Student: The target is a tail fiber assembly protein from Enterobacteriaceae: MVNIKNFTPGNPKTPEQLELANKHRVLFLFSEDGQEWYEAQKQFAADTIKFSYDSDGVIRSISRDVSALWPVNMSVAEVADTTANREWISAAAGGLMVRTL

The starting design is a 92-residue minibinder: NLTRKEVFQRGIAGELTLEQAREEIERLKEQYKDSDDPGDKRAKKQLEQIYNYFVEMWEGSTDEELRERLKDFKSESEIDAQIAARRAAQNQ

Predicted starting complex, target first:
Amino acid sequence: MVNIKNFTPGNPKTPEQLELANKHRVLFLFSEDGQEWYEAQKQFAADTIKFSYDSDGVIRSISRDVSALWPVNMSVAEVADTTANREWISAAAGGLMVRTL
Amino acid sequence: NLTRKEVFQRGIAGELTLEQAREEIERLKEQYKDSDDPGDKRAKKQLEQIYNYFVEMWEGSTDEELRERLKDFKSESEIDAQIAARRAAQNQ
């Protein structure tokens, strides 16, 4: 299961990213190991539950569609889409920050 | 008129209310109209993702965190009103 650590805002680095920033005004996030968020999304399975969590381990966003997340100063992980996992994630988030489920 | 970067930077610093962030995000989305360009579609979706991020932070913050986010923009009585409004919405 994928777990990518600590996305933060960053500047475009490749020619493709520069064009997206300059022409289309796209912003970028990069993980602590240097992965760009849009490209990193491809690692996640389609049928899992994705969630972002902060440096204290608090779950802040949950979605089955990883492209719905914008993980500023957060890590992103996935778990199997089971009833047990849905229940503990919803409980861990406190029921306040649910985008889709 | 704030740029996308300014909206994002001020939003993560707690300098915009959710209403202000929504207004700025909707204005910025209008710049793309109904473009079919893949880069424009990605940029427009990103604005929606950024707004959803602000909703999640606003809805997921404690009353204490919400007060800290608003202290530079609003009086204590305005902050009290926003905390009360959030509590009322959560009790539905």

Where do they meet?

Tutor: Binder helices 1 and 3 cover a hydrophobic target patch of Pro9, Val26, Leu27, Trp70 and Val72. Around it lie the target's polar His24, Arg25, Glu36, Arg60, Asp65 and Ser67. All structures and outcomes here are predictions, so experiments might disagree.

Student: What does the binder variant Gln46Ile+Asn52Asp do?

Tutor: In helix 3, Gln46 lies against target Val26, Leu27 and Trp70 and hydrogen-bonds to Leu27's backbone; Asn52 grazes target Arg99. The variant ranks far worse, with no reliable pose. Isoleucine cannot make that hydrogen bond, which may contribute.

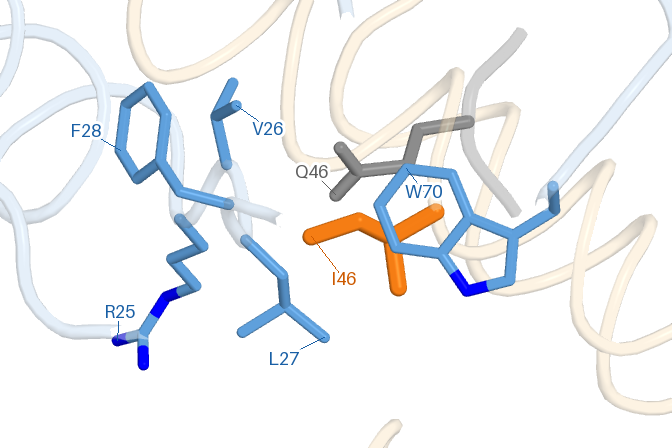
Gln46Ile is overlaid on the earlier pose near Leu27 and Trp70, with the old side chain gray, the new orange and target residues blue. Only one of the repeated predictions is pictured each time, with dashes for its possible hydrogen bonds; a bond that most other predictions lack is treated as absent in the text.

Student: And Asp40Glu+Arg42Glu?

Tutor: Earlier in helix 3, Asp40 hydrogen-bonds to target His24, and Arg42 forms a salt bridge with target Glu36. This pair is inferior by the score. Its placement is uncertain, but an acid facing Glu36 is probably repelled.

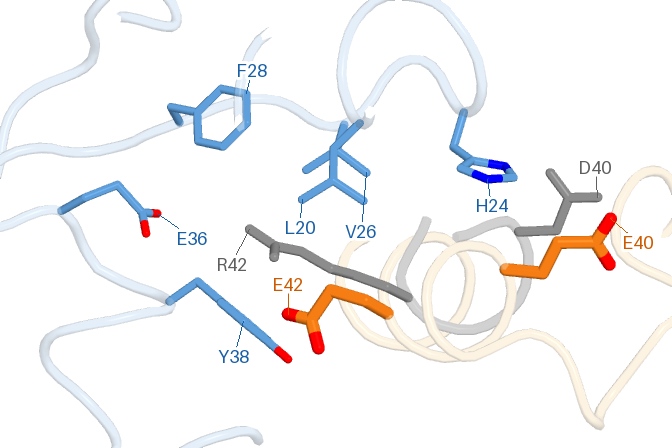
Asp40Glu+Arg42Glu appears beside target His24, Glu36 and Tyr38.

Student: What about Phe8Met+Gln49Tyr?

Tutor: Phe8, in helix 1, contacts target Pro9, Leu27, Trp70 and Val72. Gln49, in helix 3, touches target Trp70 and bonds to Ser67's backbone. The variant ranks far worse and lacks a dependable pose, so either mutation could be responsible.

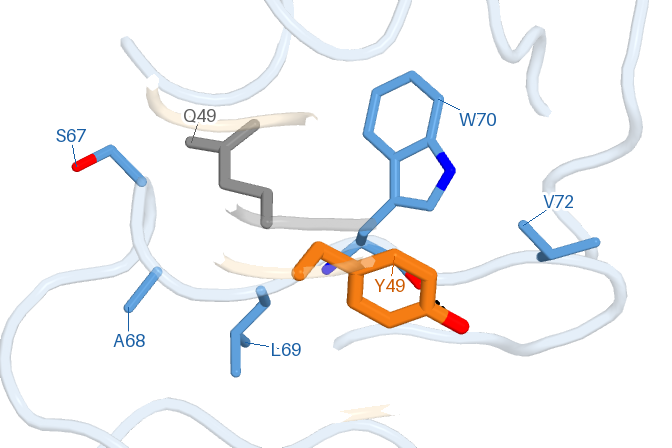
Gln49Tyr is shown with target Ser67 and Trp70.

Student: How does Tyr32His+Gln49Trp fare?

Tutor: Tyr32, in helix 2, bonds to the target backbone at His24, as Gln49 does at Ser67. By the score it is far inferior, and its geometry is unresolved. Histidine may fall short, or tryptophan may crowd the site.

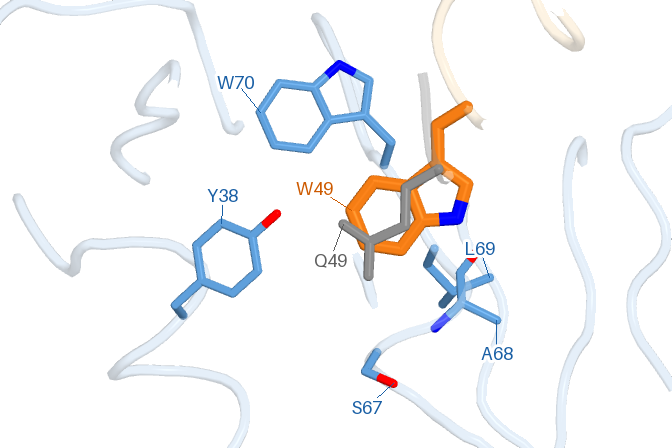
Gln49Trp is drawn near target Ser67, Ala68 and Trp70.

Student: And Arg4Met+Phe8Trp?

Tutor: In helix 1, Arg4 touches target Arg25 and Leu27 and bonds to Arg25's backbone, while Phe8 covers the hydrophobic patch. This ranks far better and becomes the parent, the base for further mutations. Met4 only brushes the target, and Trp8 contacts target Leu27, Trp70 and Val72. Removing a positive charge beside Arg25 may help, though the pair doesn't isolate that.

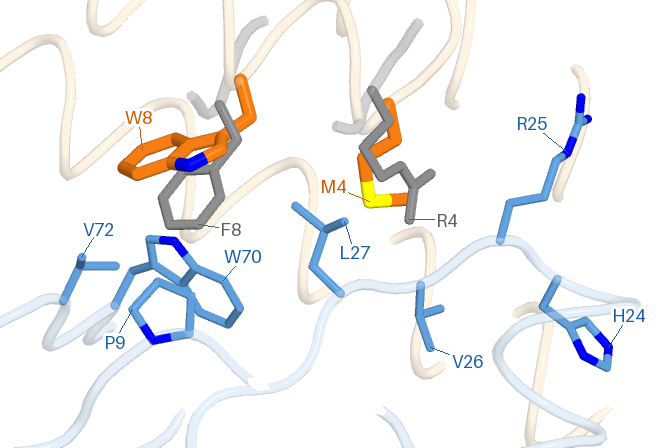
Arg4Met+Phe8Trp appears with target Arg25, Leu27 and Trp70.

Student: What happens with Gln46Glu+Glu65Gln?

Tutor: Gln46 holds target Leu27's backbone, and binder Glu65, in helix 4, pairs with target Arg60. The variant ranks worse than the parent. Glu46 keeps glutamine's contacts, but neutral Gln65 loses the salt bridge, a plausible cost.

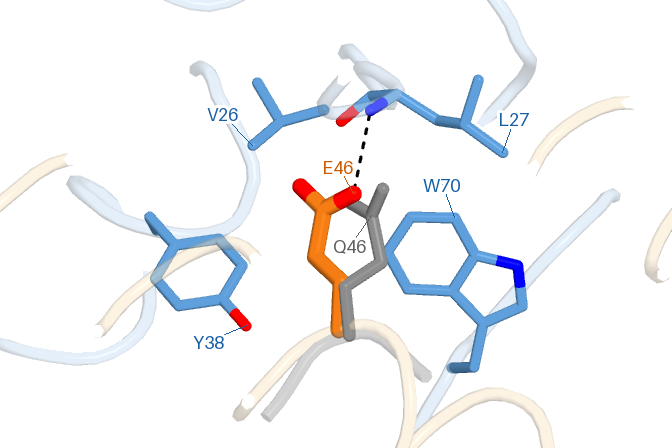
Gln46Glu is shown beside target Val26, Leu27 and Trp70.

Student: And Met4Arg+Gln46Glu+Glu65Gln?

Tutor: Met4 skims target Arg25, Val26 and Leu27; the other two start as before. This is far inferior by the score, without a trustworthy pose. Only Arg4 separates it from the previous variant, suggesting that methionine better suits the spot beside positive Arg25.

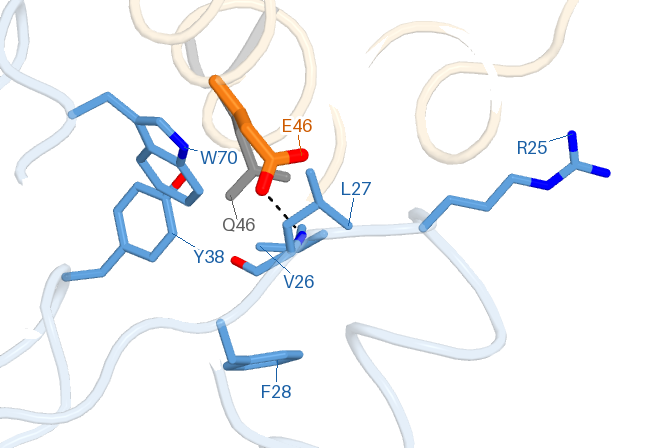
Gln46Glu is drawn with target Arg25, Leu27 and Trp70.

Student: What of Trp8Phe+Gln31Glu+Gln46Glu?

Tutor: Trp8 and Gln46 both touch target Leu27 and Trp70, while Gln31, in helix 2, has no steady partner. The variant ranks better and is the new parent. Phe8 trades target Trp70 for Pro9, Glu46 keeps the backbone bond, and Glu31 forms a salt bridge with target Arg25. That charge pairing may help, but the credit can't be divided.

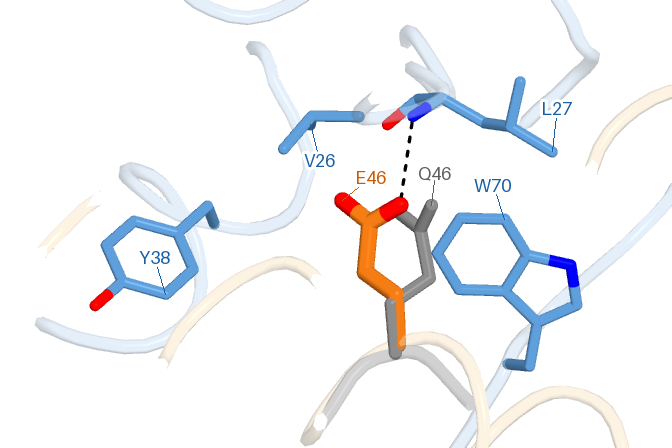
Gln46Glu appears among target Val26, Leu27, Tyr38 and Trp70.

Student: How about Phe8Trp+Gly39Ser+Asp40Glu?

Tutor: Phe8 meets target Pro9, Leu27 and Val72; Gly39 grazes target His24, which Asp40 hydrogen-bonds. The result ranks far worse. Trp8 swaps Pro9 for Trp70, Ser39 bonds to His24, and Glu40 merely rests against it. Since an earlier parent carries Trp8, suspicion falls more on the changes around His24.

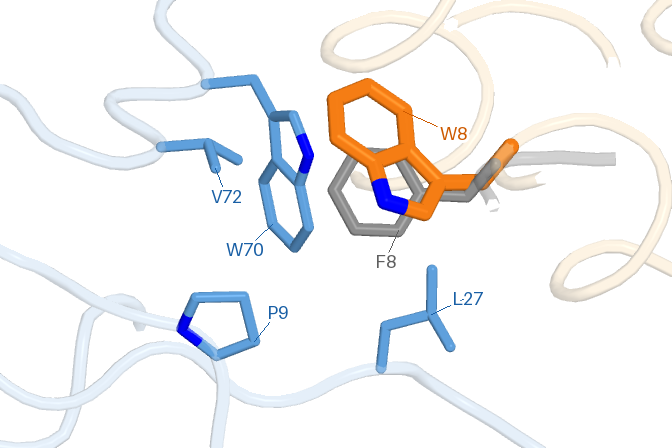
Phe8Trp is shown with target Pro9, Leu27, Trp70 and Val72.

Student: And Asp40Asn+Glu56Tyr?

Tutor: Asp40 bonds to target His24, and Glu56, late in helix 3, pairs with target Arg60. By the score, the variant is far inferior. Asn40 loses its backbone bond to His24; Tyr56 hydrogen-bonds to Arg60 and reaches target Gly95 and Met97. The added packing perhaps cannot replace two negative charges.

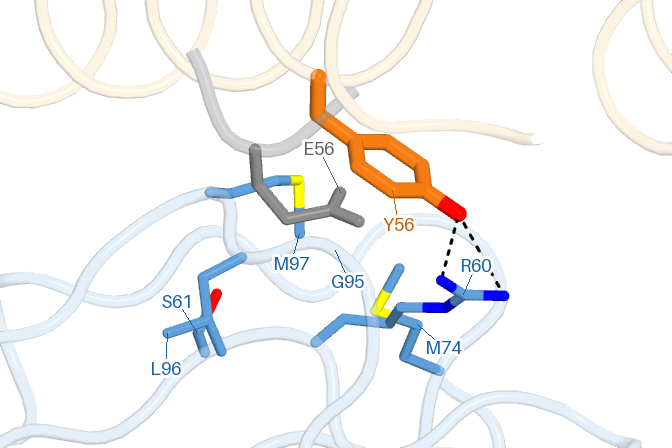
Glu56Tyr is drawn near target Arg60, Gly95 and Met97.

Student: What does Ala43Leu+Glu46Tyr+Ile50Pro do?

Tutor: Ala43 lightly touches target His24 and Val26, while Glu46 and Ile50 lie against target Trp70. It ranks far worse and cannot be placed confidently. Proline probably disrupts helix 3, and the larger side chains may clash.

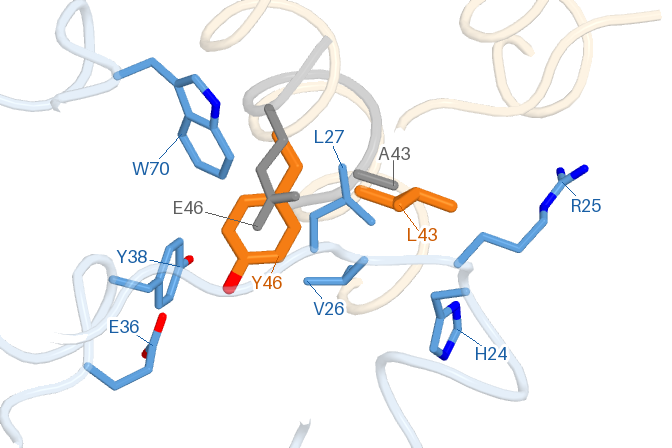
Ala43Leu+Glu46Tyr is overlaid on the parent's pose beside target His24, Val26 and Trp70.

Student: And Tyr32Glu+Asp37Lys?

Tutor: Tyr32 bonds to target His24's backbone, and Asp37, in a binder loop, grazes that histidine. This is far inferior by the score, with no settled pose. Glutamate may miss tyrosine's bond, and lysine brings positive charge toward target Lys23 and Arg25.

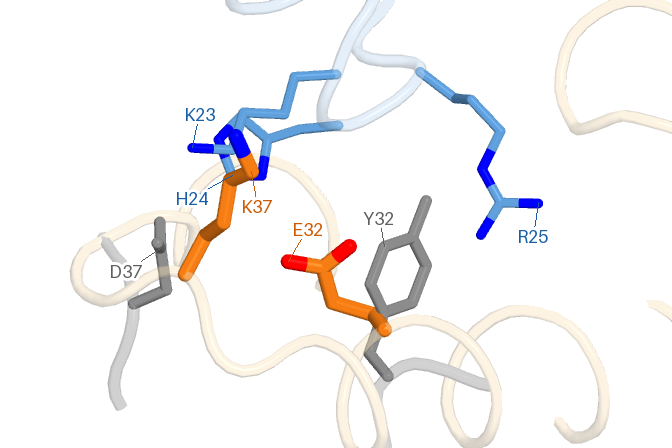
Tyr32Glu+Asp37Lys is laid onto the parent's pose near target Lys23, His24 and Arg25.

Student: What about Arg42Trp+Gln49Tyr?

Tutor: Arg42 pairs with target Glu36 and contacts Val26, Phe28 and Tyr38; Gln49 lies along target Ser67 through Trp70. The variant ranks far worse. No reliable pose emerges, but tryptophan cannot form the salt bridge, and a ring at binder position 49 again accompanies a loss.

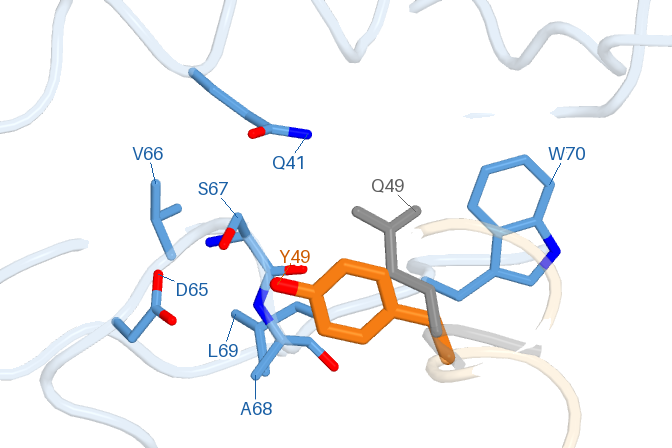
Gln49Tyr is overlaid on the parent's pose by target Ser67 and Trp70.

Student: How does Phe8Met+Asp40Leu compare?

Tutor: Phe8 sits on the hydrophobic patch, and Asp40 bonds to target His24. The pair is far inferior by the score. Met8 exchanges target Val72 for Trp70, while Leu40 hardly reaches His24. Losing the ring, the hydrogen bonds or both could explain it.

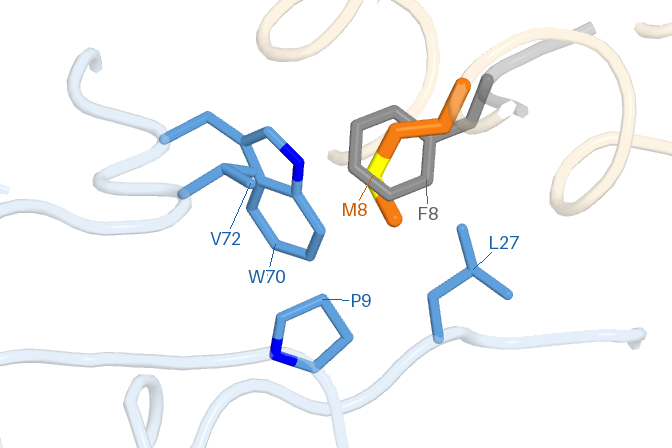
Phe8Met appears with target Pro9, Leu27, Trp70 and Val72.

Student: And Glu59Leu+Gly60Val?

Tutor: At the end of helix 3, Glu59 has no steady partner, and binder Gly60 skims target Arg60 and Gly94 through Leu96. This ranks far worse. Leu59 stays unengaged, Val60 contacts target Leu96 and Thr100, and binder Glu56 loses its packing against Arg60. These shifts don't clearly explain so large a drop.

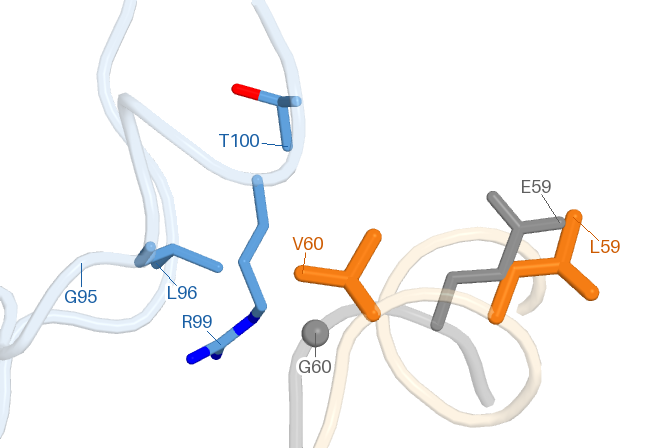
Glu59Leu+Gly60Val is shown near target Leu96 and Thr100.

Student: What happens with Gly39Ser+Ala43Ile?

Tutor: Both small residues make glancing contact with target His24 and Val26. The variant ranks far worse, and its placement is unclear. Helix 3 may need small residues here to approach closely.

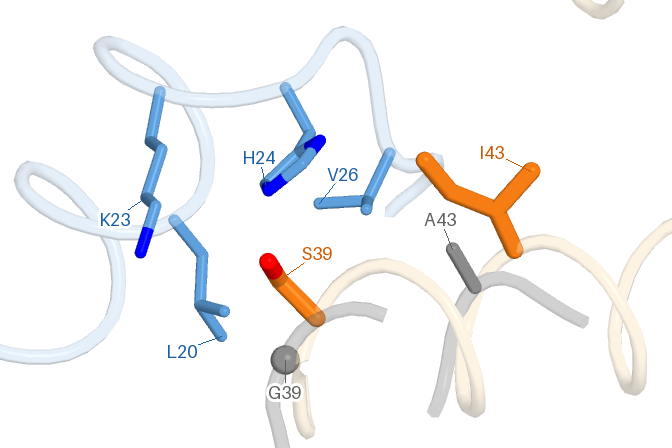
Gly39Ser+Ala43Ile is drawn beside target Leu20, His24 and Val26.

Student: And Ile12Arg+Gln82Val?

Tutor: Neither Ile12, in helix 1, nor Gln82, in helix 5, steadily touches the target. Superior by the score, this variant becomes the parent. Arg12 lies against target Pro9 and Val72, so its long side chain may extend coverage of the patch. Val82 makes no steady contact, though it could act through the binder's fold.

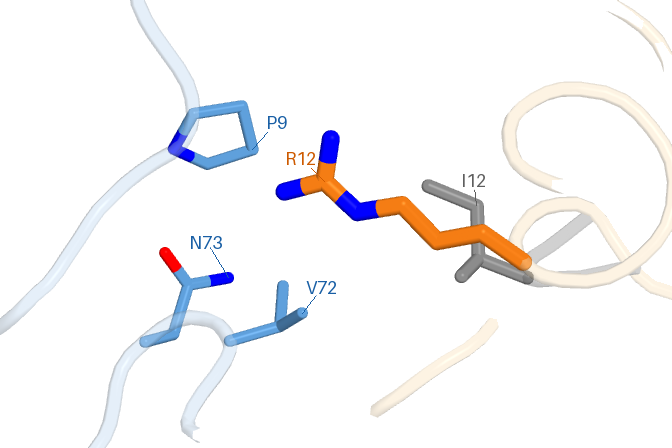
Ile12Arg appears with target Pro9, Val72 and Asn73.

Student: What about Phe8Tyr+Gln49Asn?

Tutor: Phe8 contacts target Pro9, Leu27 and Val72, and Gln49 spans target Ser67 through Trp70. The variant ranks far worse. Tyr8 keeps those contacts and adds Trp70; Asn49 retains the Ser67 backbone bond but rests only against Ala68. Shorter reach is a likely cost, though tyrosine's hydroxyl may also suit the patch poorly.

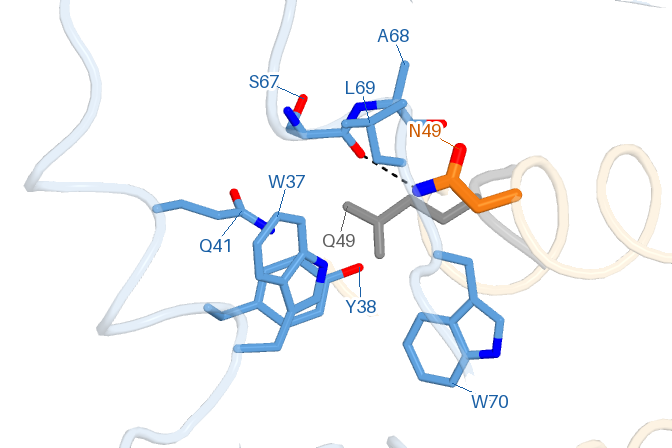
Gln49Asn is shown beside target Ser67, Ala68 and Trp70.

Student: Which design is best overall?

Tutor: The one carrying Arg4Met+Ile12Arg+Gln31Glu+Gln46Glu+Gln82Val, which ranks far better than the start and has a confidently predicted interface: NLTMKEVFQRGRAGELTLEQAREEIERLKEEYKDSDDPGDKRAKKELEQIYNYFVEMWEGSTDEELRERLKDFKSESEIDAVIAARRAAQNQ

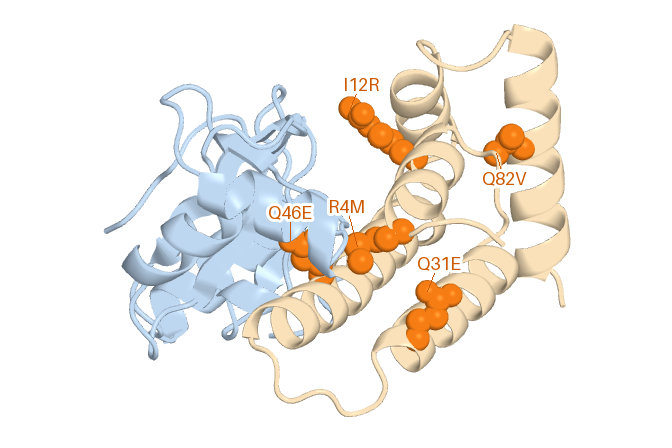
The final complex shows the target pale blue, the binder pale orange and side chains differing from the start as orange spheres.

Student: So what does this target want from a binder?

Tutor: The predictions favor covering its hydrophobic patch with binder Phe8, Ile50 and Tyr53, flanked by uncharged Met4 and long Arg12. They also favor polar side chains reaching the target backbone: Tyr32 to His24, glutamate or glutamine at 46 to Leu27, and Gln49 to Ser67. Around the rim, binder Asp40 meets target His24, Arg42 and Lys45 pair with target Glu36 and Asp65, and Glu56 and Glu65 face target Arg60.

Because the mutations come in groups, individual warnings are tentative. Still, the predictions favor keeping those rim charges and avoiding arginine at binder position 4, extra bulk at 39 and 43, rings or a shorter side chain at 49, and proline within helix 3.